# Reading a nanobody's interface with the lectin SML

The target is SML, an L-rhamnose-binding lectin from the fish Scomberomorus niphonius. The site is a patch of strands and loops beside its C-terminal tail, and the binder is a nanobody (VHH).

Target sequence: AVPTETTTTCDGNHVHRLSCDIGVISVQTALYGREDSETCIEGKSLQQISNTECSLLGAVDVLKSRCDGKKVCELSTNIFRPSDPCSDTYKYLQTKYNCFPAIYLVTCEHSVAHLHCDVGQVISVYNADYGRNDHTTCSYERVPSQIQNRDCSNPTSKVAESCSGKNNCTIEASNLVFGDPCVGIYKYLEVAYVCQYPSIV

Starting nanobody: QVQLQESGGGLVQAGGSLRLSCAASGYDFIYLIMGWYRQAPGKEREFVAAIIFSTTTNYADSVKGRFTISRDNAKNTVYLQMNSLKPEDTAVYYCAARDLFGPDETLYWGQGTQVTVSS

Backbone model:
Amino acid sequence: AVPTETTTTCDGNHVHRLSCDIGVISVQTALYGREDSETCIEGKSLQQISNTECSLLGAVDVLKSRCDGKKVCELSTNIFRPSDPCSDTYKYLQTKYNCFPAIYLVTCEHSVAHLHCDVGQVISVYNADYGRNDHTTCSYERVPSQIQNRDCSNPTSKVAESCSGKNNCTIEASNLVFGDPCVGIYKYLEVAYVCQYPSIV
Amino acid sequence: QVQLQESGGGLVQAGGSLRLSCAASGYDFIYLIMGWYRQAPGKEREFVAAIIFSTTTNYADSVKGRFTISRDNAKNTVYLQMNSLKPEDTAVYYCAARDLFGPDETLYWGQGTQVTVSS
């Protein structure tokens, strides 16, 4: 079994961060709301912490969409406020995730991603994203305007559609292949995949 | 320990359809390669289909185009949709699982569910 990590961030304009030193993020659960009276309580009244049956439907899907298959995932708790599940309750974001050992590949825009497995194995794509989620990846000799938008998330099924089930696969990290989620931003393709023998079950 | 429970078997006429289900417990489902095997009387157990994540599927030649494997990770359940059934599809169908990161030879098995296709 792979150990479960937990990150808890009190509501506000705070950054909620998931990270894996080894492997890639696989979100298991996420709560935006309140399920106890003991988390994120400093300075709060009893009325603000007493509703422990407060949860946003679909929070886990948001976390999975933004974070699955990545090494680091950061997002603001503010992204959930338009869908407030319980006014008057002080909320928090709590995510449980695993770091599972997949091959992680980053390919800068205009370069070619090469996925490959040992003889007899086939590629199974876990997740892929073509966009920009930080200021540092694929940033060498880029001007600030090309890398300043780090909220350019574009999950894509195109890598799985092209590569899963094959032993070797190439795919161009380009707007032609994936569309342009963020005009003027220098993008990169993030892929997480595993290699498996095709007849194993 | 992974535990597997099949359901959905039964009697169906040739050309008909059945959907098998297999619920898994005792392990994180996303880390399991899920599959189906079948065994007809007097024959060895044979591979039918397997699925990794929700994207990578593999089928025996004898069922391609007729059977579809899928999974619902929220319900820890794998499915086998069997269409255009033939009398030769009659068998006990076994759900099978392997830990994605464990030894290749270690398989977990369900108890099986009977599928009978009449002429």

Nothing here has been assayed: all structures and effects on binding are a model's predictions. Residues are numbered sequentially along each chain, not by an antibody scheme.

At the start, binder Phe53 in CDR2 lies against target Phe100, Ser124, Val125, Tyr126 and Val194. CDR1 and CDR3 also reach target Phe100, while framework Tyr37 meets the target's terminal Val201. Each step changes the incumbent, the best design so far, and a change is carried forward only if it is favored.

## Step 1: T55S

Problem: What does T55S, which removes a methyl group in CDR2, do?

Solution: The calculation is indifferent, so the starting design remains the incumbent. Binder Thr55 hydrogen-bonds to the backbone of target Val125, whereas serine only grazes target Val125 and Ala160. Binder Asp104 gains contact with target Ile200, which may offset the loss.

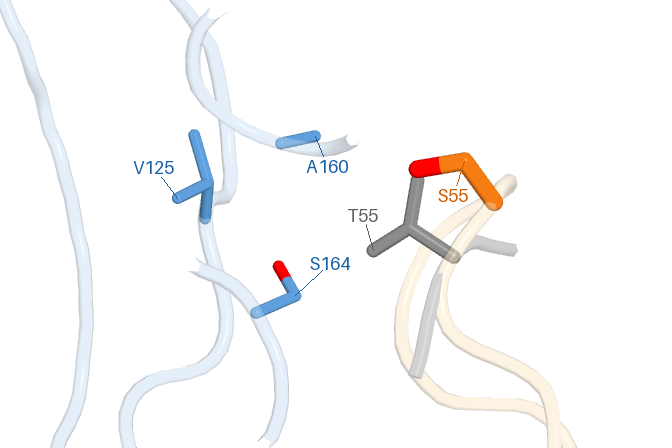
T55S near target Val125, Ala160 and Ser164, with the old side chain gray, the new one orange and target residues blue. Only one of the repeated predictions is pictured each time, with dashes for its possible hydrogen bonds; some don't hold up in repeat predictions, and the text doesn't count them.

## Step 2: I33F

Problem: How does an aromatic ring fare in CDR1, with I33F?

Solution: It is probably disfavored by the calculation. Binder Ile33 rests against target Gln196, but with phenylalanine the nanobody cannot be placed reliably. The ring may be too bulky for this spot.

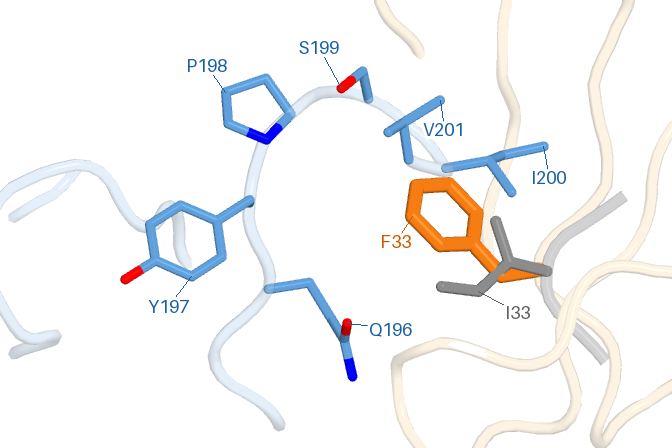
I33F beside the target stretch from Gln196 to Val201.

## Step 3: Y31W

Problem: What follows when Y31W enlarges an existing CDR1 ring?

Solution: The calculation favors it, and Y31W enters the incumbent. Binder Tyr31 touches target Val2 and Phe100; tryptophan keeps Phe100 and trades Val2 for Ser26. Hydrogen bonds also appear from binder Asp28 to target Gln28 and from binder Thr55 to target Ser164. The broader indole plausibly covers this strand surface better.

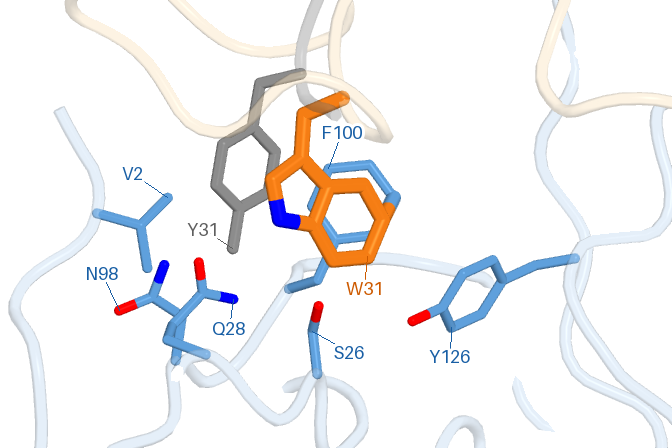
Y31W among target Val2, Ser26, Gln28, Phe100 and Tyr126.

## Step 4: I52Q

Problem: What happens when I52Q puts an amide in CDR2?

Solution: The change is disfavored. Binder Ile52, which lies against target Ser124 and Gln196 in the starting design, gives way to a flexible polar group, and no dependable pose emerges. A compact hydrophobic side chain may fit better here.

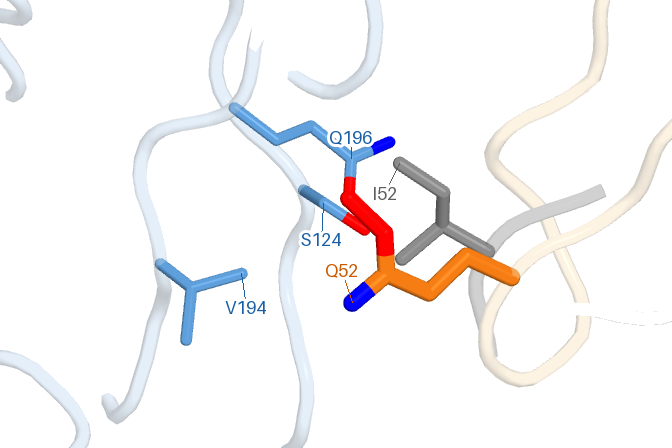
I52Q near target Ser124, Val194 and Gln196.

## Step 5: F53H + N58W + R98Y + L107A

Problem: How does F53H + N58W + R98Y + L107A, spanning CDR2 and CDR3, compare?

Solution: The calculation strongly disfavors it. In the incumbent, binder Phe53 covers the patch around target Tyr126, binder Asn58 and Arg98 hydrogen-bond to the backbones of target Pro198 and Ile200, and binder Leu107 has no stable partner. The variant has no trustworthy placement. A smaller, more polar ring at 53 is one suspect, but the changes cannot be separated.

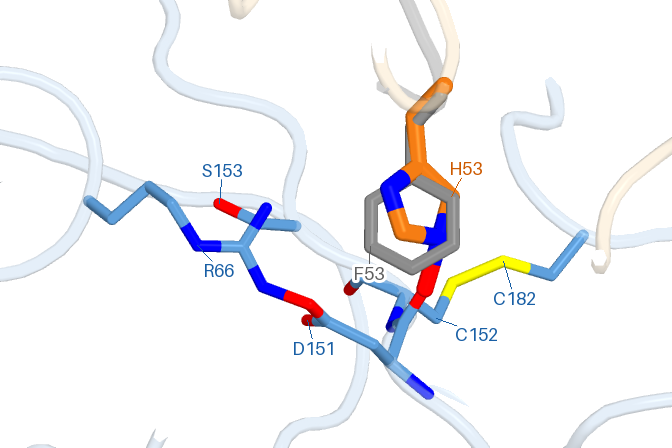
F53H, with the old binder laid onto the new pose, near target Arg66, Asp151 and Ser153.

## Step 6: D28E + I33N + T56S + F101V

Problem: What comes of changing every CDR with D28E + I33N + T56S + F101V?

Solution: This set is strongly disfavored. Beforehand, binder Asp28 hydrogen-bonds to target Gln28, and binder Thr56 to target Ser124 and the Ile123 backbone. Binder Ile33 brushes target Gln196, and binder Phe101 presses on target Phe100, Pro101 and Val194. Afterward the pose is uncertain. Lost aromatic surface may contribute, though no single change can be blamed.

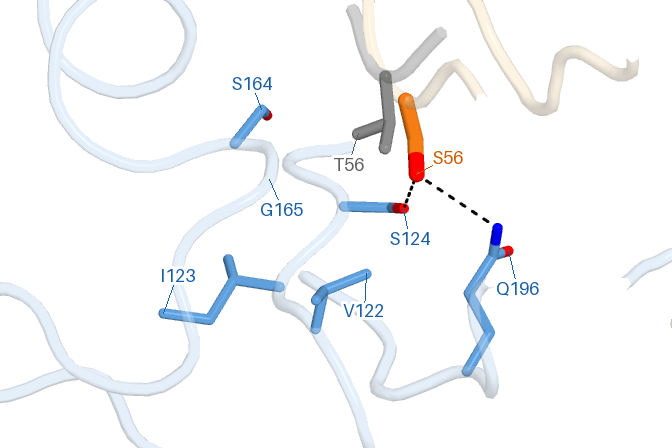
T56S near target Ile123, Ser124 and Ser164.

## Step 7: T56H

Problem: What does an imidazole do in CDR2, with T56H?

Solution: The calculation has no clear preference, and Thr56 stays. Histidine keeps the hydrogen bond to target Ser124, drops the one to the Ile123 backbone, and leans on target Ser164 and Gly165. Binder Ile52 and Thr55 lose packing, so gains and losses may cancel.

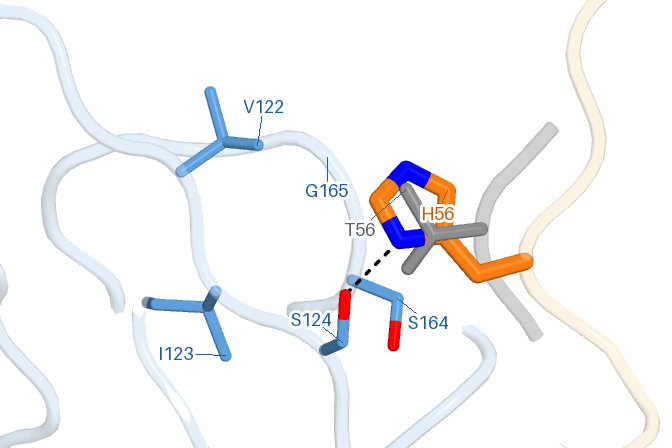
T56H beside target Ile123, Ser124, Ser164 and Gly165.

## Step 8: R98I

Problem: What if R98I swaps a CDR3 charge for a branched hydrocarbon?

Solution: It is neither favored nor disfavored, and the incumbent stands. Binder Arg98 hydrogen-bonds to the backbone of target Ile200, while Ile98 meets target Ile79 and Pro82 in a different pose. The tie therefore says little about whether isoleucine suits the original site.

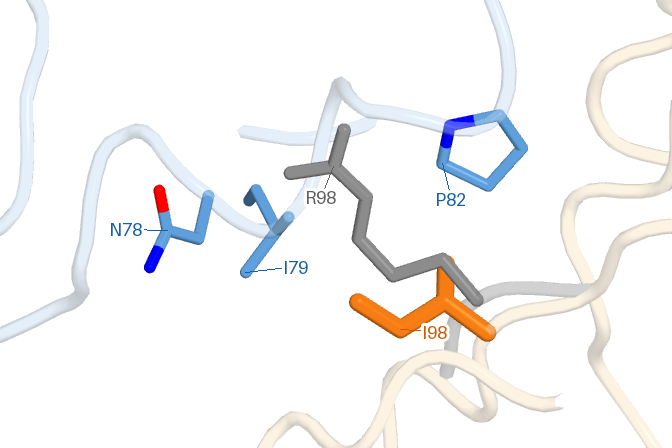
R98I, with the old binder laid onto the new pose, near target Asn78, Ile79 and Pro82.

## Step 9: I33V + S54R + T56H + N58K

Problem: Where does I33V + S54R + T56H + N58K leave the design?

Solution: Favored by the calculation, it becomes the incumbent. Binder Ser54 has no lasting contact, but arginine hydrogen-bonds to target Asn127 and the Tyr126 backbone. Binder His56 bonds to target Ser124 and lies against it, Ser164 and Gly165. Binder Lys58 preserves asparagine's bond to the target Pro198 backbone, and binder Val33 gives up a faint touch on target Gln196.

Elsewhere, binder Phe47 gains target Val201, while binder Ile52, Phe53 and Thr55 shed some packing. Arginine's reach is an appealing explanation, since T56H alone is neutral, but the credit belongs to the set.

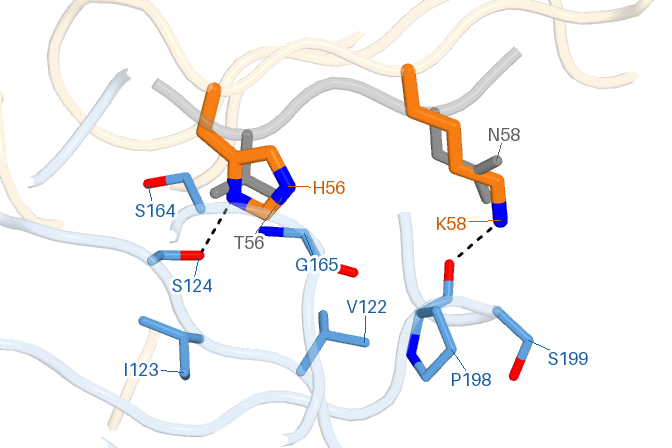
T56H + N58K near target Ser124, Ser164, Gly165 and Pro198.

## Step 10: T106P

Problem: Does constraining the CDR3 backbone with T106P matter?

Solution: The calculation rates it about level, so it is not kept. Neither residue holds a target contact. Binder Tyr27 gains contacts with target Ala1 and Val2, and binder Asp28 bonds to target Asn98, so extra contacts need not mean a better design.

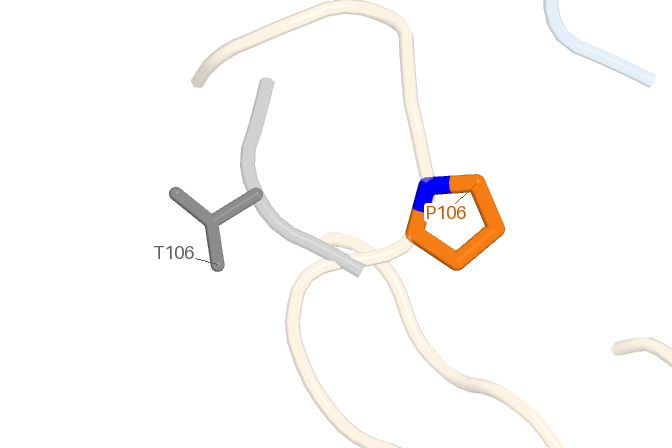
T106P, with the old binder laid onto the new pose and no target residue close enough to draw.

## Step 11: E105R

Problem: What results from reversing a CDR3 charge with E105R?

Solution: The reversal is disfavored. Unlike the unengaged glutamate, arginine hydrogen-bonds to the backbones of target Ser199 and Ile200. However, binder Trp31 leaves target Ser26 and Tyr126 for Val2 and Pro101. The new hold on the tail may come at the expense of CDR1's fit.

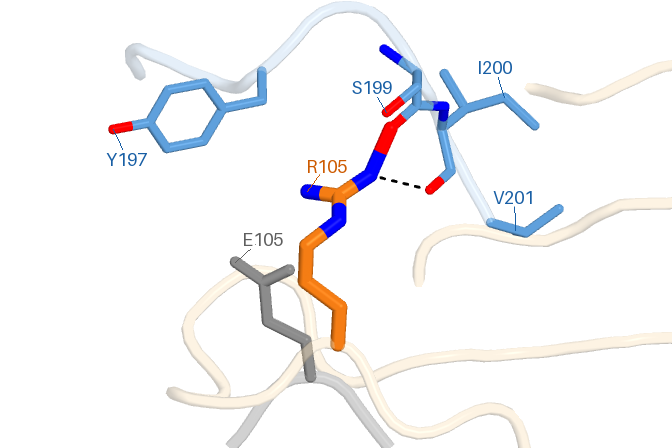
E105R beside target Ser199, Ile200 and Val201.

## Step 12: R54H

Problem: How does histidine compare with arginine in CDR2, with R54H?

Solution: The calculation disfavors histidine. The hydrogen bonds to target Tyr126 and Asn127 vanish, and binder His54 finds no steady partner, perhaps because it is too short. Binder Trp31 also loses target Ser26 and Tyr126, so the cost may extend beyond CDR2.

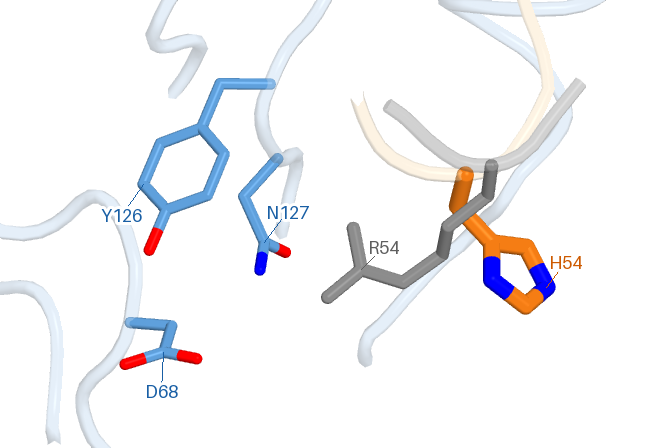
R54H near target Asp68, Tyr126 and Asn127.

## Step 13: L107G

Problem: What is the effect of L107G, which removes a CDR3 side chain?

Solution: Glycine is disfavored. Binder Leu107 sits against target Val201 in this incumbent, and glycine cannot reach it. New contacts from binder Tyr27 and Ile52 apparently do not compensate. Lost hydrophobic cover or a looser loop could be responsible.

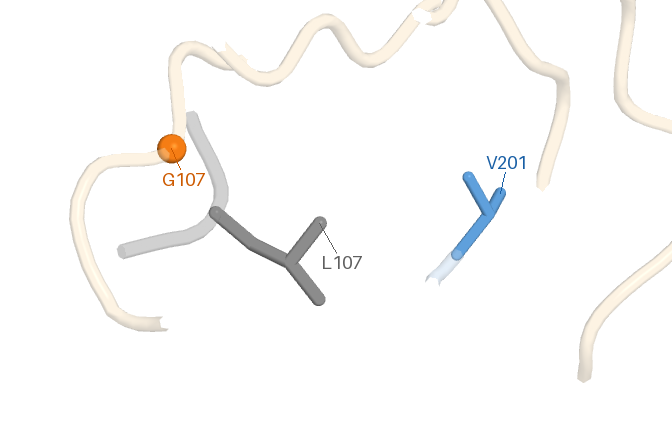
L107G beside target Val201.

## Step 14: W31Y

Problem: What happens when W31Y restores the original CDR1 residue in this background?

Solution: The calculation finds little difference, and Trp31 stays. Tyrosine keeps target Phe100 but exchanges Ser26 and Tyr126 for Val2 and Pro101. Binder Arg54 loses its hydrogen bonds, while binder Asp28, Ile30 and Tyr37 gain contacts that may compensate. Set beside step 3, this suggests that tryptophan's advantage depends on the surrounding sequence.

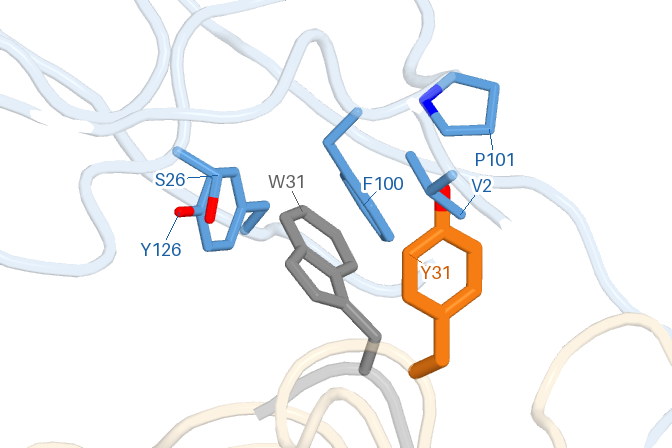
W31Y among target Val2, Ser26, Phe100, Pro101 and Tyr126.

## Step 15: W31F + R54P + H56T + D99E

Problem: How does the design respond to W31F + R54P + H56T + D99E?

Solution: The combination is disfavored by the calculation. The pose shifts, and binder Phe31 meets target Val2, Phe100 and Pro101 without tryptophan's bond to Ser26. Binder Pro54 touches target Tyr126 but cannot donate arginine's hydrogen bonds. Binder Thr56 loses histidine's contacts, and binder position 99 stays unengaged. The lost polar contacts may matter together, but no change is isolated.

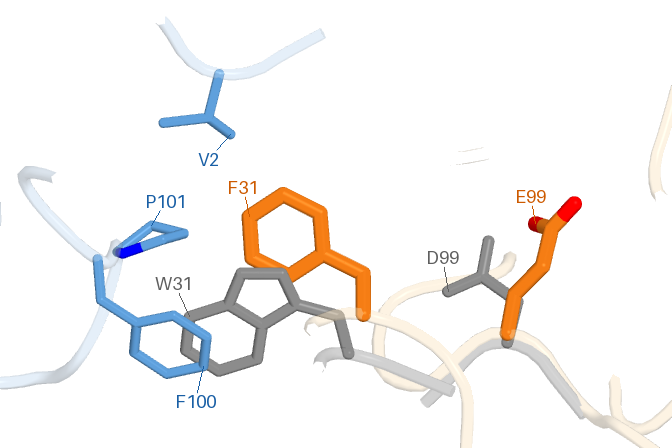
W31F + D99E, with the old binder laid onto the new pose and target Val2, Phe100 and Pro101 drawn.

## Step 16: I52G + F53K + R54Y + H56I

Problem: What does rewriting CDR2 with I52G + F53K + R54Y + H56I yield?

Solution: It is heavily disfavored. The incumbent's Ile52 only skims target Ser124, but its Phe53 covers target Ser124 through Tyr126 and Val194, flanked by hydrogen bonds from binder Arg54 and His56. With all replaced, the model cannot settle on a pose. Removing the ring and its polar neighbors together probably dismantles the loop's fit.

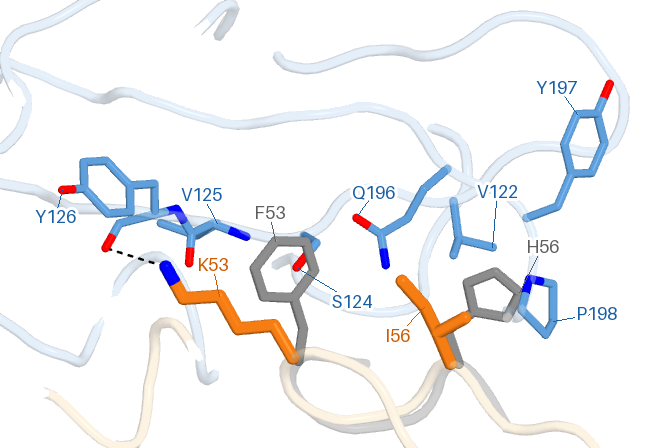
F53K + H56I, with the old binder laid onto the new pose, near target Ser124, Tyr126 and Gln196.

## Step 17: D99E

Problem: What does D99E, which lengthens a CDR3 acid, do on its own?

Solution: The calculation strongly favors it, and it joins the incumbent. Neither aspartate nor glutamate contacts the target steadily. Binder Asp28 gains a hydrogen bond to target Asn98, but that bond also appears in steps that bring no improvement, so the contacts do not explain the gain. The same change is part of the disfavored set in step 15: a group's outcome can hide a useful member.

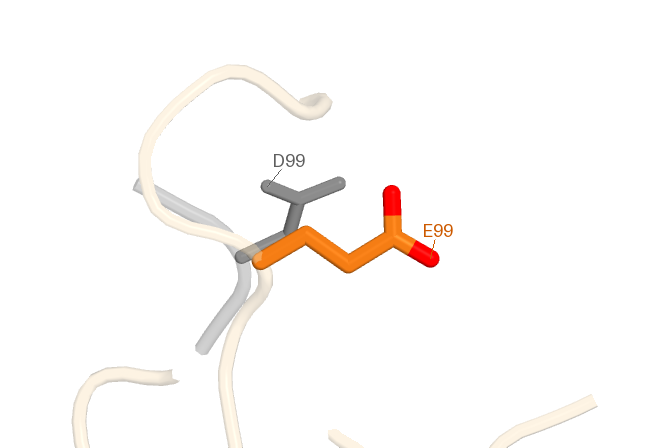
D99E, with no target residue close enough to draw.

## Step 18: Y27G

Problem: How does removing a CDR1 ring with Y27G turn out?

Solution: It comes out about even and is not carried forward. Binder Tyr27 only brushes target Phe100, and glycine has no regular contact. CDR2 gains some packing, while binder Phe101 loses target Phe100. The ring at 27 seems peripheral.

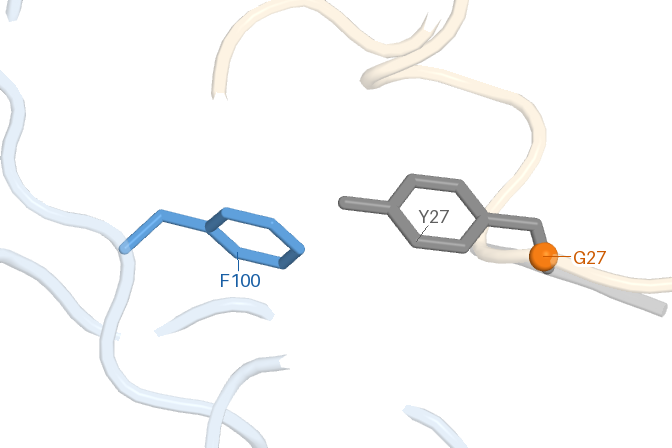
Y27G near target Phe100.

## Step 19: W31F

Problem: How does phenylalanine compare with tryptophan when W31F comes alone?

Solution: It is strongly disfavored by the calculation. Binder Trp31 spans target Val24, Ser26, Phe100, Ala102 and Tyr126 and hydrogen-bonds to Ser26. Phenylalanine instead meets target Val2, Asn98 and Phe100. Binder Asp28 loses target Ser26 and Phe100, and binder Arg54 loses the target Tyr126 backbone.

The indole's breadth and hydrogen-bond donor may organize this region. Size alone is an incomplete explanation, because tyrosine, which also has a donor, matches tryptophan in the background of step 14.

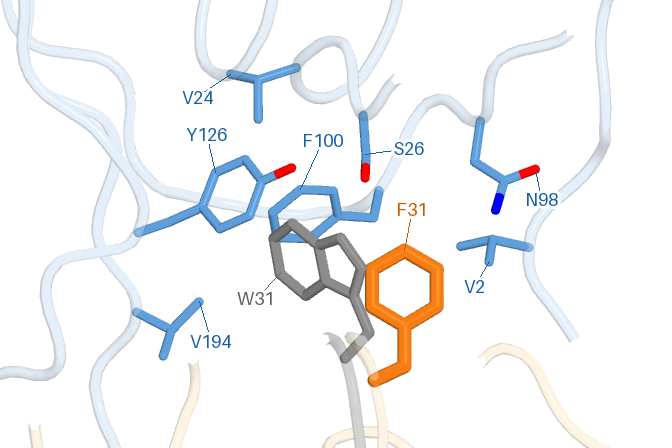
W31F among target Val2, Val24, Ser26, Asn98, Phe100 and Tyr126.

## The resulting design

The best design overall is the incumbent from step 17, carrying Y31W + I33V + S54R + T56H + N58K + D99E. The calculation strongly favors it over the start and predicts its interface with confidence.

Final nanobody: QVQLQESGGGLVQAGGSLRLSCAASGYDFIWLVMGWYRQAPGKEREFVAAIIFRTHTKYADSVKGRFTISRDNAKNTVYLQMNSLKPEDTAVYYCAARELFGPDETLYWGQGTQVTVSS

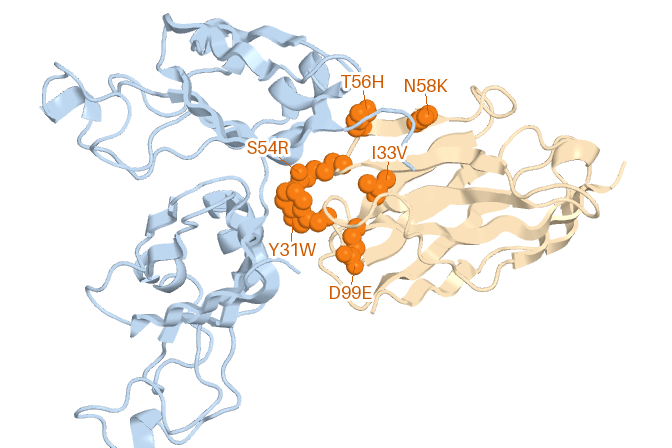
The whole final complex, with the target pale blue, the binder pale orange and side chains that differ from the start as orange spheres.

## What this target wants from a binder

The predictions favor an aromatic center. Binder Trp31 lies among target Ser26, Phe100 and Tyr126, binder Phe53 covers target Ser124 through Tyr126, and binder Phe101 meets target Phe100, Pro101 and Val194. The evidence is most direct for tryptophan at 31, since 53 and 101 change only in groups.

Around that center, they favor hydrogen bonds, notably from a long arginine at binder 54 to target Tyr126 and Asn127. Binder Asp28 pairs with target Ser26 and Asn98, and either histidine or threonine at binder 56 can serve target Ser124. Along the target's tail, binder Lys58 and Arg98 bond to the backbone, while binder Tyr37, Phe47 and Ala50 surround target Val201. Glutamate is preferred to aspartate at binder 99, for reasons the contacts leave open.

In the binder, the predictions argue against phenylalanine at 31 and probably at 33, glutamine at 52, histidine at 54, arginine at 105 and glycine at 107. They reward the fit of the whole interface, so weigh each new contact against what it displaces.